# Designing a nanobody against O-acetyl-ADP-ribose deacetylase

Our target is O-acetyl-ADP-ribose deacetylase from Enterobacter sp.

Here is the target sequence: MKPQIEVVVGDITTMEVDVIVNAANPSLMGGGGVDGAIHRAAGPQLLEACKTVRQQQGECAPGHAVITIAGDLPAKAVIHAVGPVWQGGENHEARTLQDAYLNCLRLAAANGYKTLAFPAISTGVYGYPKAAAAEIAVDTVSEFLTRKPLPERVYFVCYDEENAQLYQRLLIQRGLTPDA

And here is our starting nanobody, numbered sequentially along the chain: DVQLVESGGGLVQPGGSLRLSCAASGFTFIFYIMGWFRQAPGKEREFIGAISGSGGSTYYADSEQGRFTISRDNSKNTLYLQMNSLRPEDTAVYYCAKARSVTRYPADPSKYDYWGQGTLVTVSS

Backbone model:
């Protein structure tokens, strides 16, 4: 079945989906950027859930993900994914970023979630080159959705239209857009 | 500036068909859910249907009985509403609207941040 992938411009905290993915740091204790926006919108319940995960299993290493409640977000759950810090590409950053996306998809599938929204992972302060990260995101998600029944639909949520056009061009190039 | 311009309205006899268009500009059309609404005189705005940015998903009002089809042509930045088997009760001003974000509640007008000026459809008995 053809993968169902959408690119949207907007605020990920307003997405009414089953799962919102947070671009988290290993501490799981919040931060700036999309992580900060997600914590602010979800309310304090999200941080308390992250503290519980931290107490049970320690930090979330790069390439890994954990799932929590969504608090006040319009989602059923949040998946906190930790991408790599960009160090030039010779420290397995591409594989680590791929693993972050894969682990989000596996958690969503294992919990029966149909719709999932991704922010850009590692392309903010972590410095991953945006075009390379988008290729990994699109290829990882499309490959997974081709082989697995869940999630049924994935959104790439971009802050601005320039990034959205990058993701959209990649989908077009790979024949991943709907036929009319 | 975001602009939505409906066209294709007019006078049609009961049982007839009409295709409405909505030309979009000022934003990247493919990235946004679009909706159709209508409003008869003295009534509240009524949801007809919505379509995802890619066109891969559609949603119709529960009261809709399969007479209307929403579609989009992202190469032309145009949203369409095909209306068949028209009845006098379908007389209304028809509006296209741009959603603010992905929503589970596309029938809720508060989910839409830009609206067209509307096109009048009159179904004469």
């Amino acid at each position: 079945m053809k993968p169902q992938i959408e690119v949207v411009v907007g605020d990920i905290t307003t997405m009414e989906v089953d799962v919102i993915v947070n671009a988290a740091n290993p501490s799981l204790m919040g931060g700036g950027g999309v992580d900060g926006a997600i914590h602010r919108a979800a309310g304090p319940q999200l941080l308390e859930a992250c503290k519980t995960v931290r107490q049970q299993q320690g930090e979330c290493a790069p390439g890994h993900a954990v799932i929590t409640i969504a608090g006040d977000l319009p989602a059923k759950a949040v998946i906190h994914a930790v991408g790599p810090v960009w160090q030039g590409g010779e420290n397995h950053e591409a594989r680590t970023l791929q693993d972050a996306y894969l682990n989000c998809l596996r958690l969503a599938a294992a919990n029966g979630y149909k719709t999932l929204a991704f922010p850009a992972i590692s392309t903010g302060v972590y410095g991953y080159p945006k075009a390379a990260a988008a290729e990994i995101a699109v290829d990882t998600v499309s490959e997974f959705l081709t082989r697995k029944p869940l999630p049924e639909r994935v959104y790439f949520v971009c802050y601005d239209e320039e990034n959205a056009q990058l993701y959209q061009r990649l989908l077009i190039q790979r024949g991943l857009t709907p036929d009319a | 500036d975001v602009q939505l311009v409906e066209s294709g309205g007019g006078l049609v006899q009961p049982g007839g068909s009409l295709r409405l268009s909505c030309a979009a500009s000022g934003f990247t059309f493919i990235f946004y859910i679009m909706g159709w609404f209508r409003q008869a005189p003295g009534k509240e705005r009524e949801f007809i249907g919505a379509i995802s940015g890619s066109g891969g998903s559609t949603y119709y009002a529960d009261s809709e009985q399969g007479r209307f089809t929403i579609s989009r042509d992202n190469s032309k930045n145009t949203l369409y509403l095909q209306m068949n088997s028209l009845r006098p009760e379908d007389t209304a001003v028809y509006y296209c609207a741009k959603a603010r974000s992905v929503t589970r509640y596309p029938a809720d007008p508060s989910k839409y941040d830009y609206w067209g000026q509307g096109t009048l459809v009159t179904v004469s008995s």

Every structure and outcome we discuss is a computed prediction, and none has been tested at the bench.

## Trial 1: S57T

We begin in the binder's CDR2 loop, where S57 hydrogen bonds to the target's R153. As a variant of the starting sequence, S57T is predicted to be an equally effective binder. Threonine keeps the hydroxyl and the bond, and its extra methyl group seems to add little. The starting design remains our parent sequence, the one we build on.

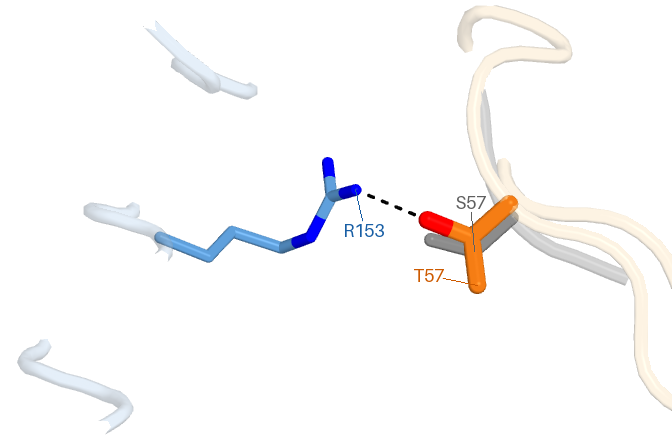
S57T beside target R153, with the old side chain in gray, the new one in orange and the target in blue. Here and below, any dashes link polar atoms that lie close in one sampled model; only those that persist from model to model count as bonds in the text.

## Trial 2: T28I, S101I and V102W

In CDR1, T28 hydrogen bonds to target E161. In CDR3, S101 hydrogen bonds to target T14, while V102 rests against target M15 and Y155 and pairs backbones with E16. As far as predicted binding goes, combining T28I, S101I and V102W is severely detrimental. The nanobody can no longer be placed reliably on the target. Lost hydroxyls or an oversized tryptophan could be responsible, but we cannot separate them.

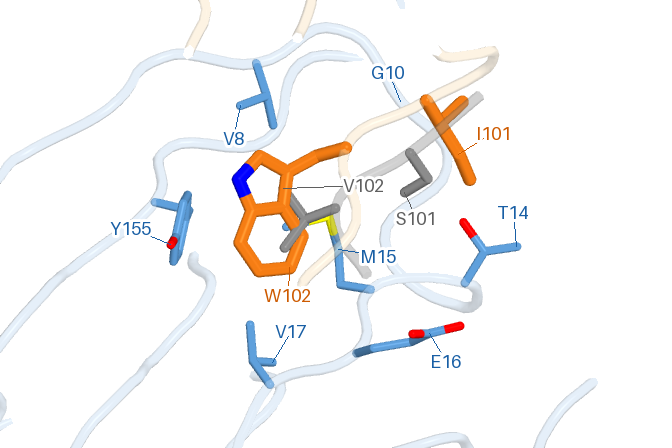
V102W and S101I, with target residues including T14, M15, E16 and Y155.

## Trial 3: Y105T

Y105, in CDR3, only grazes the target's E16. Now, when it comes to Y105T, predicted binding gets better, and this becomes the parent sequence. Threonine brushes E16 just as lightly, so the contacts do not explain the gain.

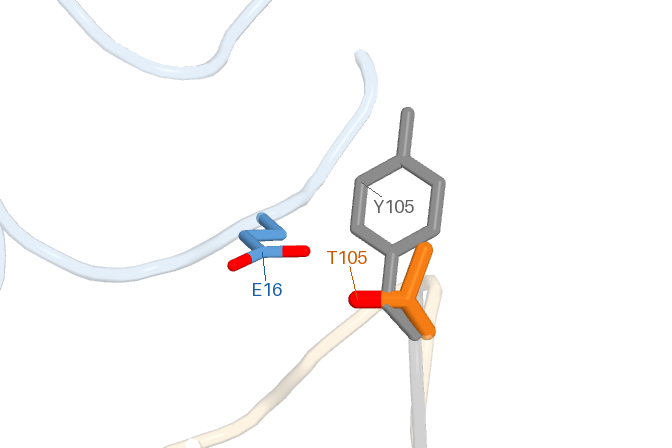
Y105T near the target's E16.

## Trial 4: I30L

Back in CDR1, I30 leans on Q168, in a helix of the target. The I30L variant is expected to bind about as well as the parent sequence. Leucine meets the same glutamine, which suggests that either branching pattern serves here. We keep isoleucine.

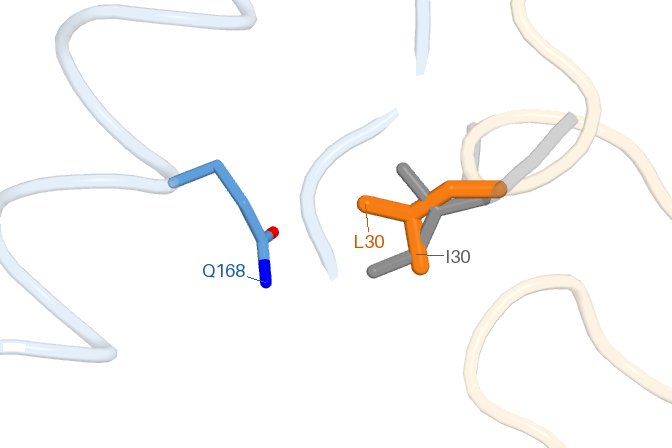
I30L next to the target's Q168.

## Trial 5: I33E, S101G and T105F

The binder's I33, in CDR1, has no lasting contact with the target. Its S101 bonds to target T14, and its T105 skims target E16. For modelled binding, the combination of I33E, S101G and T105F is slightly detrimental, so we leave it behind.

The new glutamate just reaches target Y155, phenylalanine skims E16, and glycine gives up T14. Elsewhere, binder S52 gains packing against target E6, and binder S57 a bond to target Q4. But binder R104 loses its salt bridge to target D18 and its hold on V17, and sits near the positive K76. Those losses may outweigh the gains, though we cannot blame any single replacement.

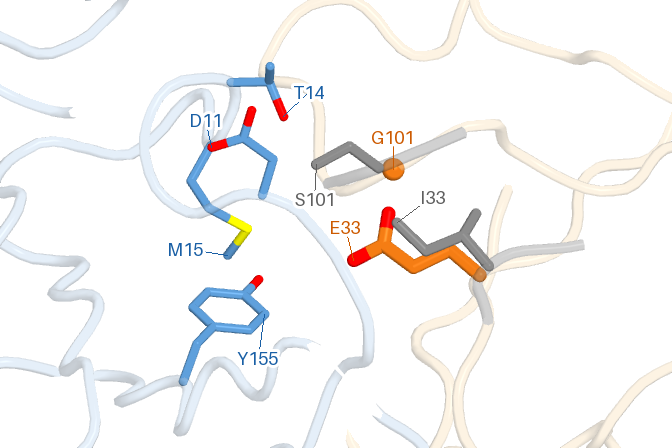
S101G and I33E, with target D11, T14, M15 and Y155.

## Trial 6: S52N

S52, in CDR2, hydrogen bonds to E6 on a target strand. When we make S52N, predicted binding stays about where it was. Asparagine also bonds to E6, so either small polar side chain appears adequate. Binder I30 slips off target Q168, and binder R104 loses a bond to the backbone of target P74, at no evident cost. The parent sequence stands.

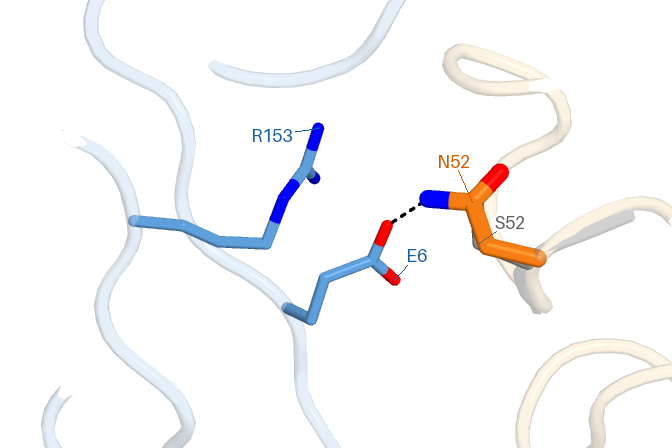
S52N with the target's E6 and R153.

## Trial 7: I30L, V102I and T105F

Here I30L alters the residue against target Q168, V102I the one against target M15 and Y155, and T105F the one just within reach of target E16. This variant is predicted to be a far weaker binder than the parent sequence, and it yields no trustworthy binding arrangement. Since I30L was harmless alone, suspicion falls on the other replacements or on the combination. Perhaps the valine's site has little room to spare.

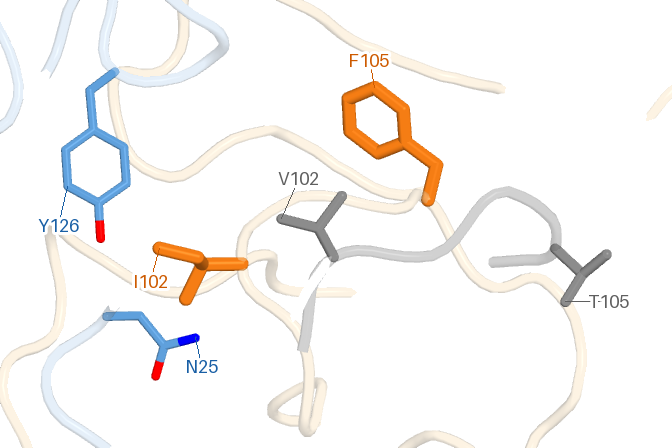
V102I and T105F, with the old binder laid onto the new pose and target N25 and Y126 drawn.

## Trial 8: G55L, S57T and T105K

G55, in CDR2, makes no steady contact. Binder S57 bonds to target R153, and binder T105 grazes target E16. As far as computed binding goes, G55L with S57T and T105K is beneficial, and all three enter the parent sequence.

Leucine now lies across target Q4, I5, E6 and P178, while the other replaced positions keep their contacts. The loop's bonding shifts too: binder G53 gains a backbone hydrogen bond to target E6, as binder S54 gives up its side-chain bond to E6 and its packing against P178. Covering this patch with a hydrophobic side chain is a plausible source of the gain, but this trial does not isolate it.

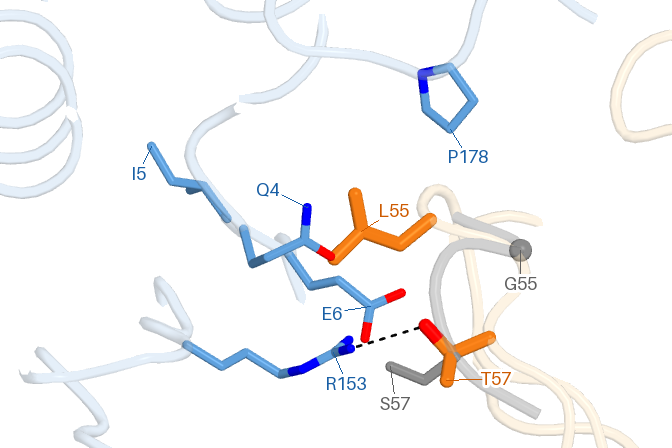
G55L and S57T, with target Q4, I5, E6, R153 and P178.

## Trial 9: I33E

The binder's I33 still has no regular partner on the target. Now, with I33E on its own, predicted binding gets better, and we carry it forward. Glutamate finds no steady partner either, so direct contacts offer no explanation. Notice that this same replacement was part of a slightly unfavorable group in trial 5. A group's result need not apply to each member.

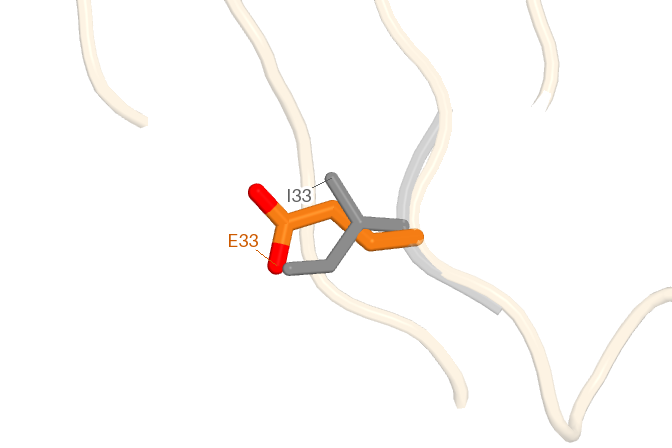
I33E, with no target residue close enough to be drawn.

## Trial 10: G53H

G53, in CDR2, bonds to target E6 through its backbone. As a variant of the parent sequence, G53H is modelled as a much weaker binder. Histidine presses against target E6 and V8, and binder S54 regains its side-chain bond to E6, but the backbone bond from position 53 is gone. The loop probably needs glycine's small size or flexibility to sit properly against the strand, and glycine stays.

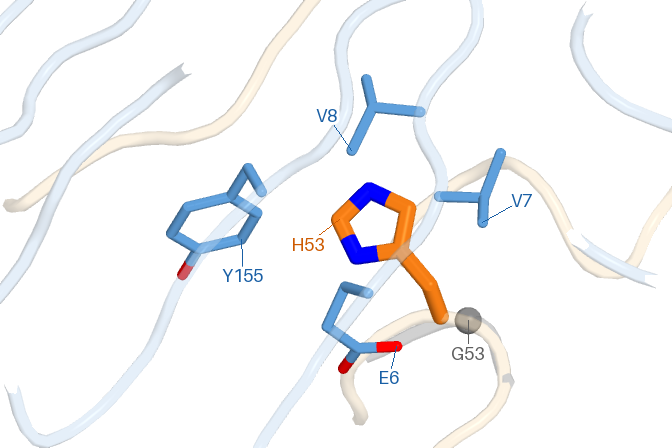
G53H among target E6, V7, V8 and Y155.

## Trial 11: R104K

R104, in CDR3, is a busy residue. It lies along target E16 and V17, hydrogen bonds to E16 and to the backbones of V17 and P74, and forms a salt bridge with D18. For predicted binding, R104K is neutral. Lysine loses the bonds to V17 and P74 and comes near the target's positive K76, but preserves the rest. We can infer that a long, positive side chain provides most of what matters. The parent sequence keeps arginine.

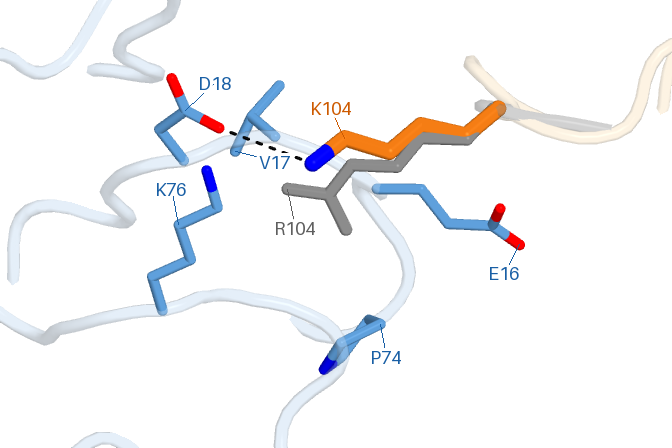
R104K with target E16, V17, D18, P74 and K76.

## Trial 12: E33M, S101G and K105F

Of these binder positions, only S101 is firmly engaged, bonding to and resting on target T14. E33 has no steady contact, and K105 hardly reaches target E16. When it comes to E33M, S101G and K105F together, expected binding gets worse.

Glycine abandons T14, and methionine and phenylalanine add no contacts. Binder L55 picks up target R153, while binder T28 loses its backbone bond to target E161. Removing the serine hydroxyl and the previously helpful glutamate may both contribute.

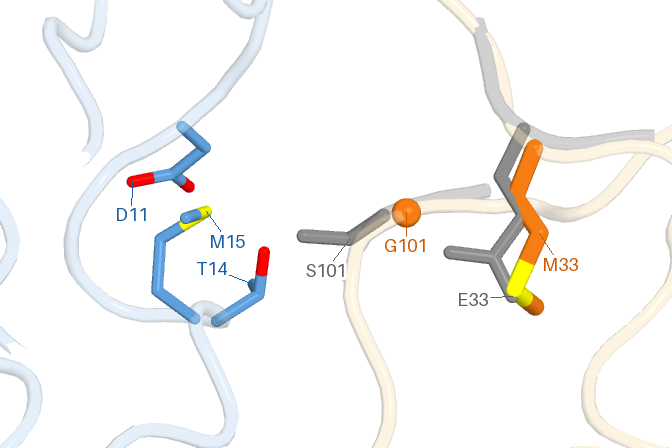
S101G and E33M, with target D11, T14 and M15.

## Trial 13: E33I, L55I and K105Y

E33I and K105Y restore the starting residues at positions with little or no target contact. L55I changes the leucine that covers target Q4, I5, E6 and P178 and, by now, bonds to E6 through its backbone. This variant is predicted to be a far weaker binder than the parent sequence.

Isoleucine trades P178 for target R153 and loses that backbone bond, while binder F31 adds a contact with target V8. We have disturbed positions from each earlier improvement, so the cost may well be shared.

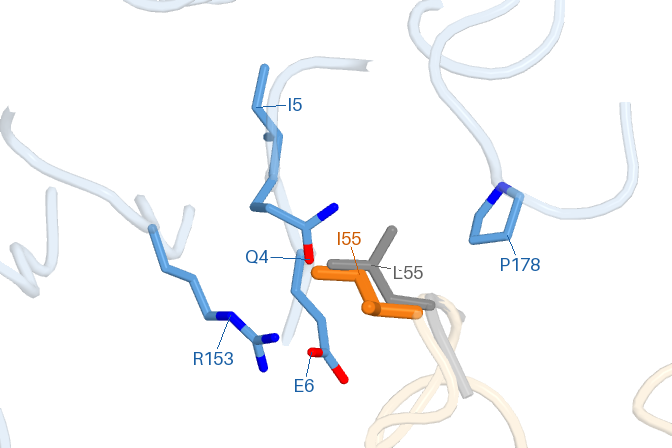
L55I with target Q4, I5, E6, R153 and P178.

## Trial 14: S54T, L55R and T57S

These replacements all fall in CDR2, where the backbone of S54 bonds to target E6, L55 covers its patch, and T57 bonds to target R153. As far as modelled binding goes, S54T with L55R and T57S is detrimental.

Yet new contacts appear. Threonine bonds to target E6 and V7 and reaches Q168, arginine adds bonds to target P3, Q4 and L176, and serine holds on to R153. However, the new arginine sits near that positive R153, binder T28 loses its backbone bond to target E161, and binder F31 leaves target Q168. Repulsion and a disturbed CDR1 may cost more than the added bonds repay.

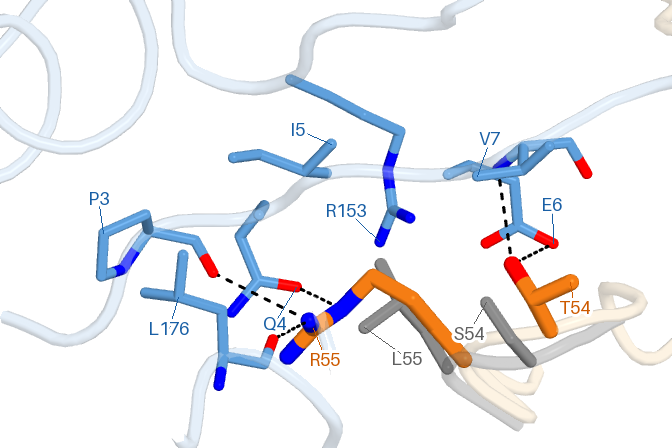
L55R and S54T, with target residues including Q4, E6, V7, R153 and L176.

## Trial 15: F31Y, L55G and V102Y

F31, in CDR1, nestles between the target's strand residues V7 and V9 and helix residues A164, Q165 and Q168. Binder L55 spans target Q4 to E6 and P178, and binder V102 sits on target M15 and Y155. With F31Y, L55G and V102Y, predicted binding gets worse.

Y31 loses Q165 and Q168, and G55 retains only a faint touch of P178, although Y102 adds target V8 and a bond to E6. Binder S54 and G56 gain contacts, but binder T28 and G53 lose backbone bonds. Reduced hydrophobic packing is a likely cause, though we cannot apportion it.

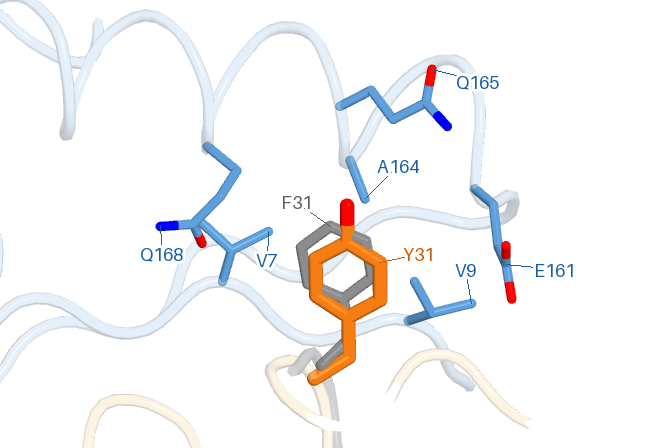
F31Y with target V7, V9, E161, A164, Q165 and Q168.

## Trial 16: L55Y

Here we change only the binder's L55, which lies over target Q4, I5, E6 and P178. As a variant of the parent sequence, L55Y is computed to be a far weaker binder. Tyrosine bonds to the backbones of target I5 and L176, but loses the packing against I5 and its own backbone bond to E6. Extra contacts from binder S54, R104 and K111 do not compensate. The rigid ring probably fits this patch less well than leucine does.

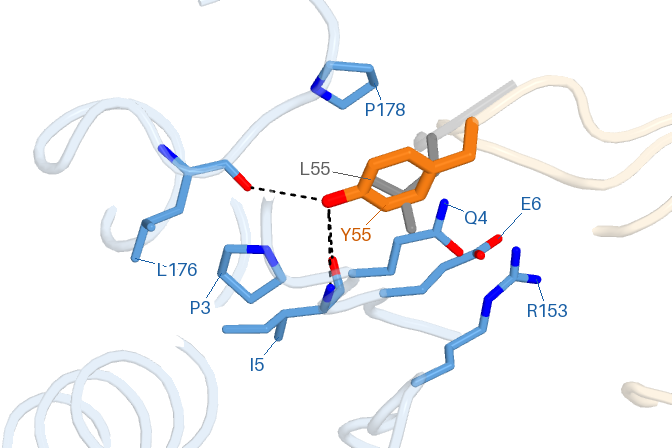
L55Y with target residues including Q4, I5, E6, L176 and P178.

## Trial 17: L55I

We take the same leucine, on the same patch, and try L55I alone. As far as predicted binding goes, it is detrimental, though less so than the combination in trial 13. Isoleucine keeps all of leucine's partners, so the local contacts do not explain the loss.

Further away, binder F31, Y32 and S54 gain contacts along target V7 to V9, while binder T28 loses its backbone bond to target E161 and F31 leaves target Q168. Branching next to the backbone may subtly change how the nanobody sits. Leucine stays.

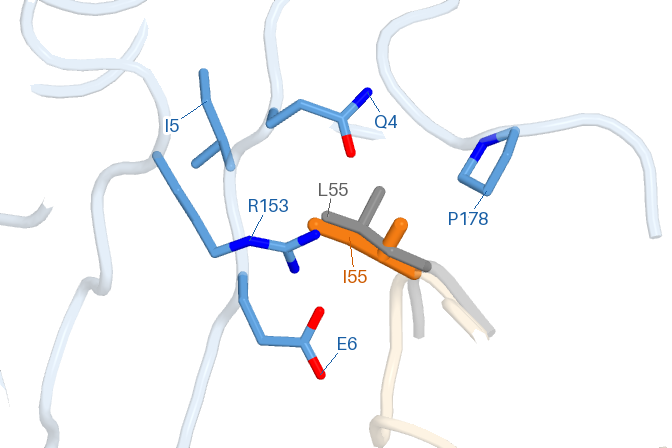
L55I beside target Q4, I5, E6, R153 and P178.

## The final design and what the target wants

Our best design comes from trial 9 and carries I33E, G55L, S57T and Y105K relative to the start. It is predicted to bind far better than the starting nanobody, with moderate confidence in the modelled interface.

Here is its sequence: DVQLVESGGGLVQPGGSLRLSCAASGFTFIFYEMGWFRQAPGKEREFIGAISGSLGTTYYADSEQGRFTISRDNSKNTLYLQMNSLRPEDTAVYYCAKARSVTRKPADPSKYDYWGQGTLVTVSS

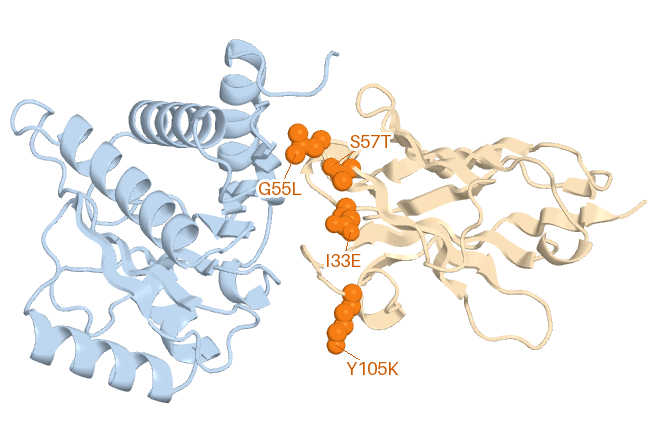
The whole final complex, with the target in pale blue, the binder in pale orange and side chains that differ from the start as orange spheres.

So what do the predictions favor? In CDR2, they favor glycine at 53, its backbone bonded to target E6, and leucine at 55, covering target Q4 to E6 and P178. Small hydrogen-bonding side chains suit binder positions 52 and 57.

In CDR1, the favored design has T28 bonded to target E161 and F31 between the target's strand and helix, with isoleucine or leucine tolerated at 30. In CDR3, it keeps the hydroxyl of S101 on target T14 and the compact V102 on target M15 and Y155. Positions 28, 31, 101 and 102 were changed only in groups, so their individual needs are less certain. Either arginine or lysine at 104 pairs with target D18, while binder T103 and K111, never varied, engage target E16. The predictions also prefer glutamate at binder position 33 and a polar, nonaromatic residue at 105, for reasons the contacts do not reveal.

They discourage histidine at 53, tyrosine or isoleucine at 55 and, more tentatively, a positive charge at 55 or anything larger than valine at 102. Above all, they caution us against adding hydrogen bonds at the expense of the packing and backbone bonds already in place.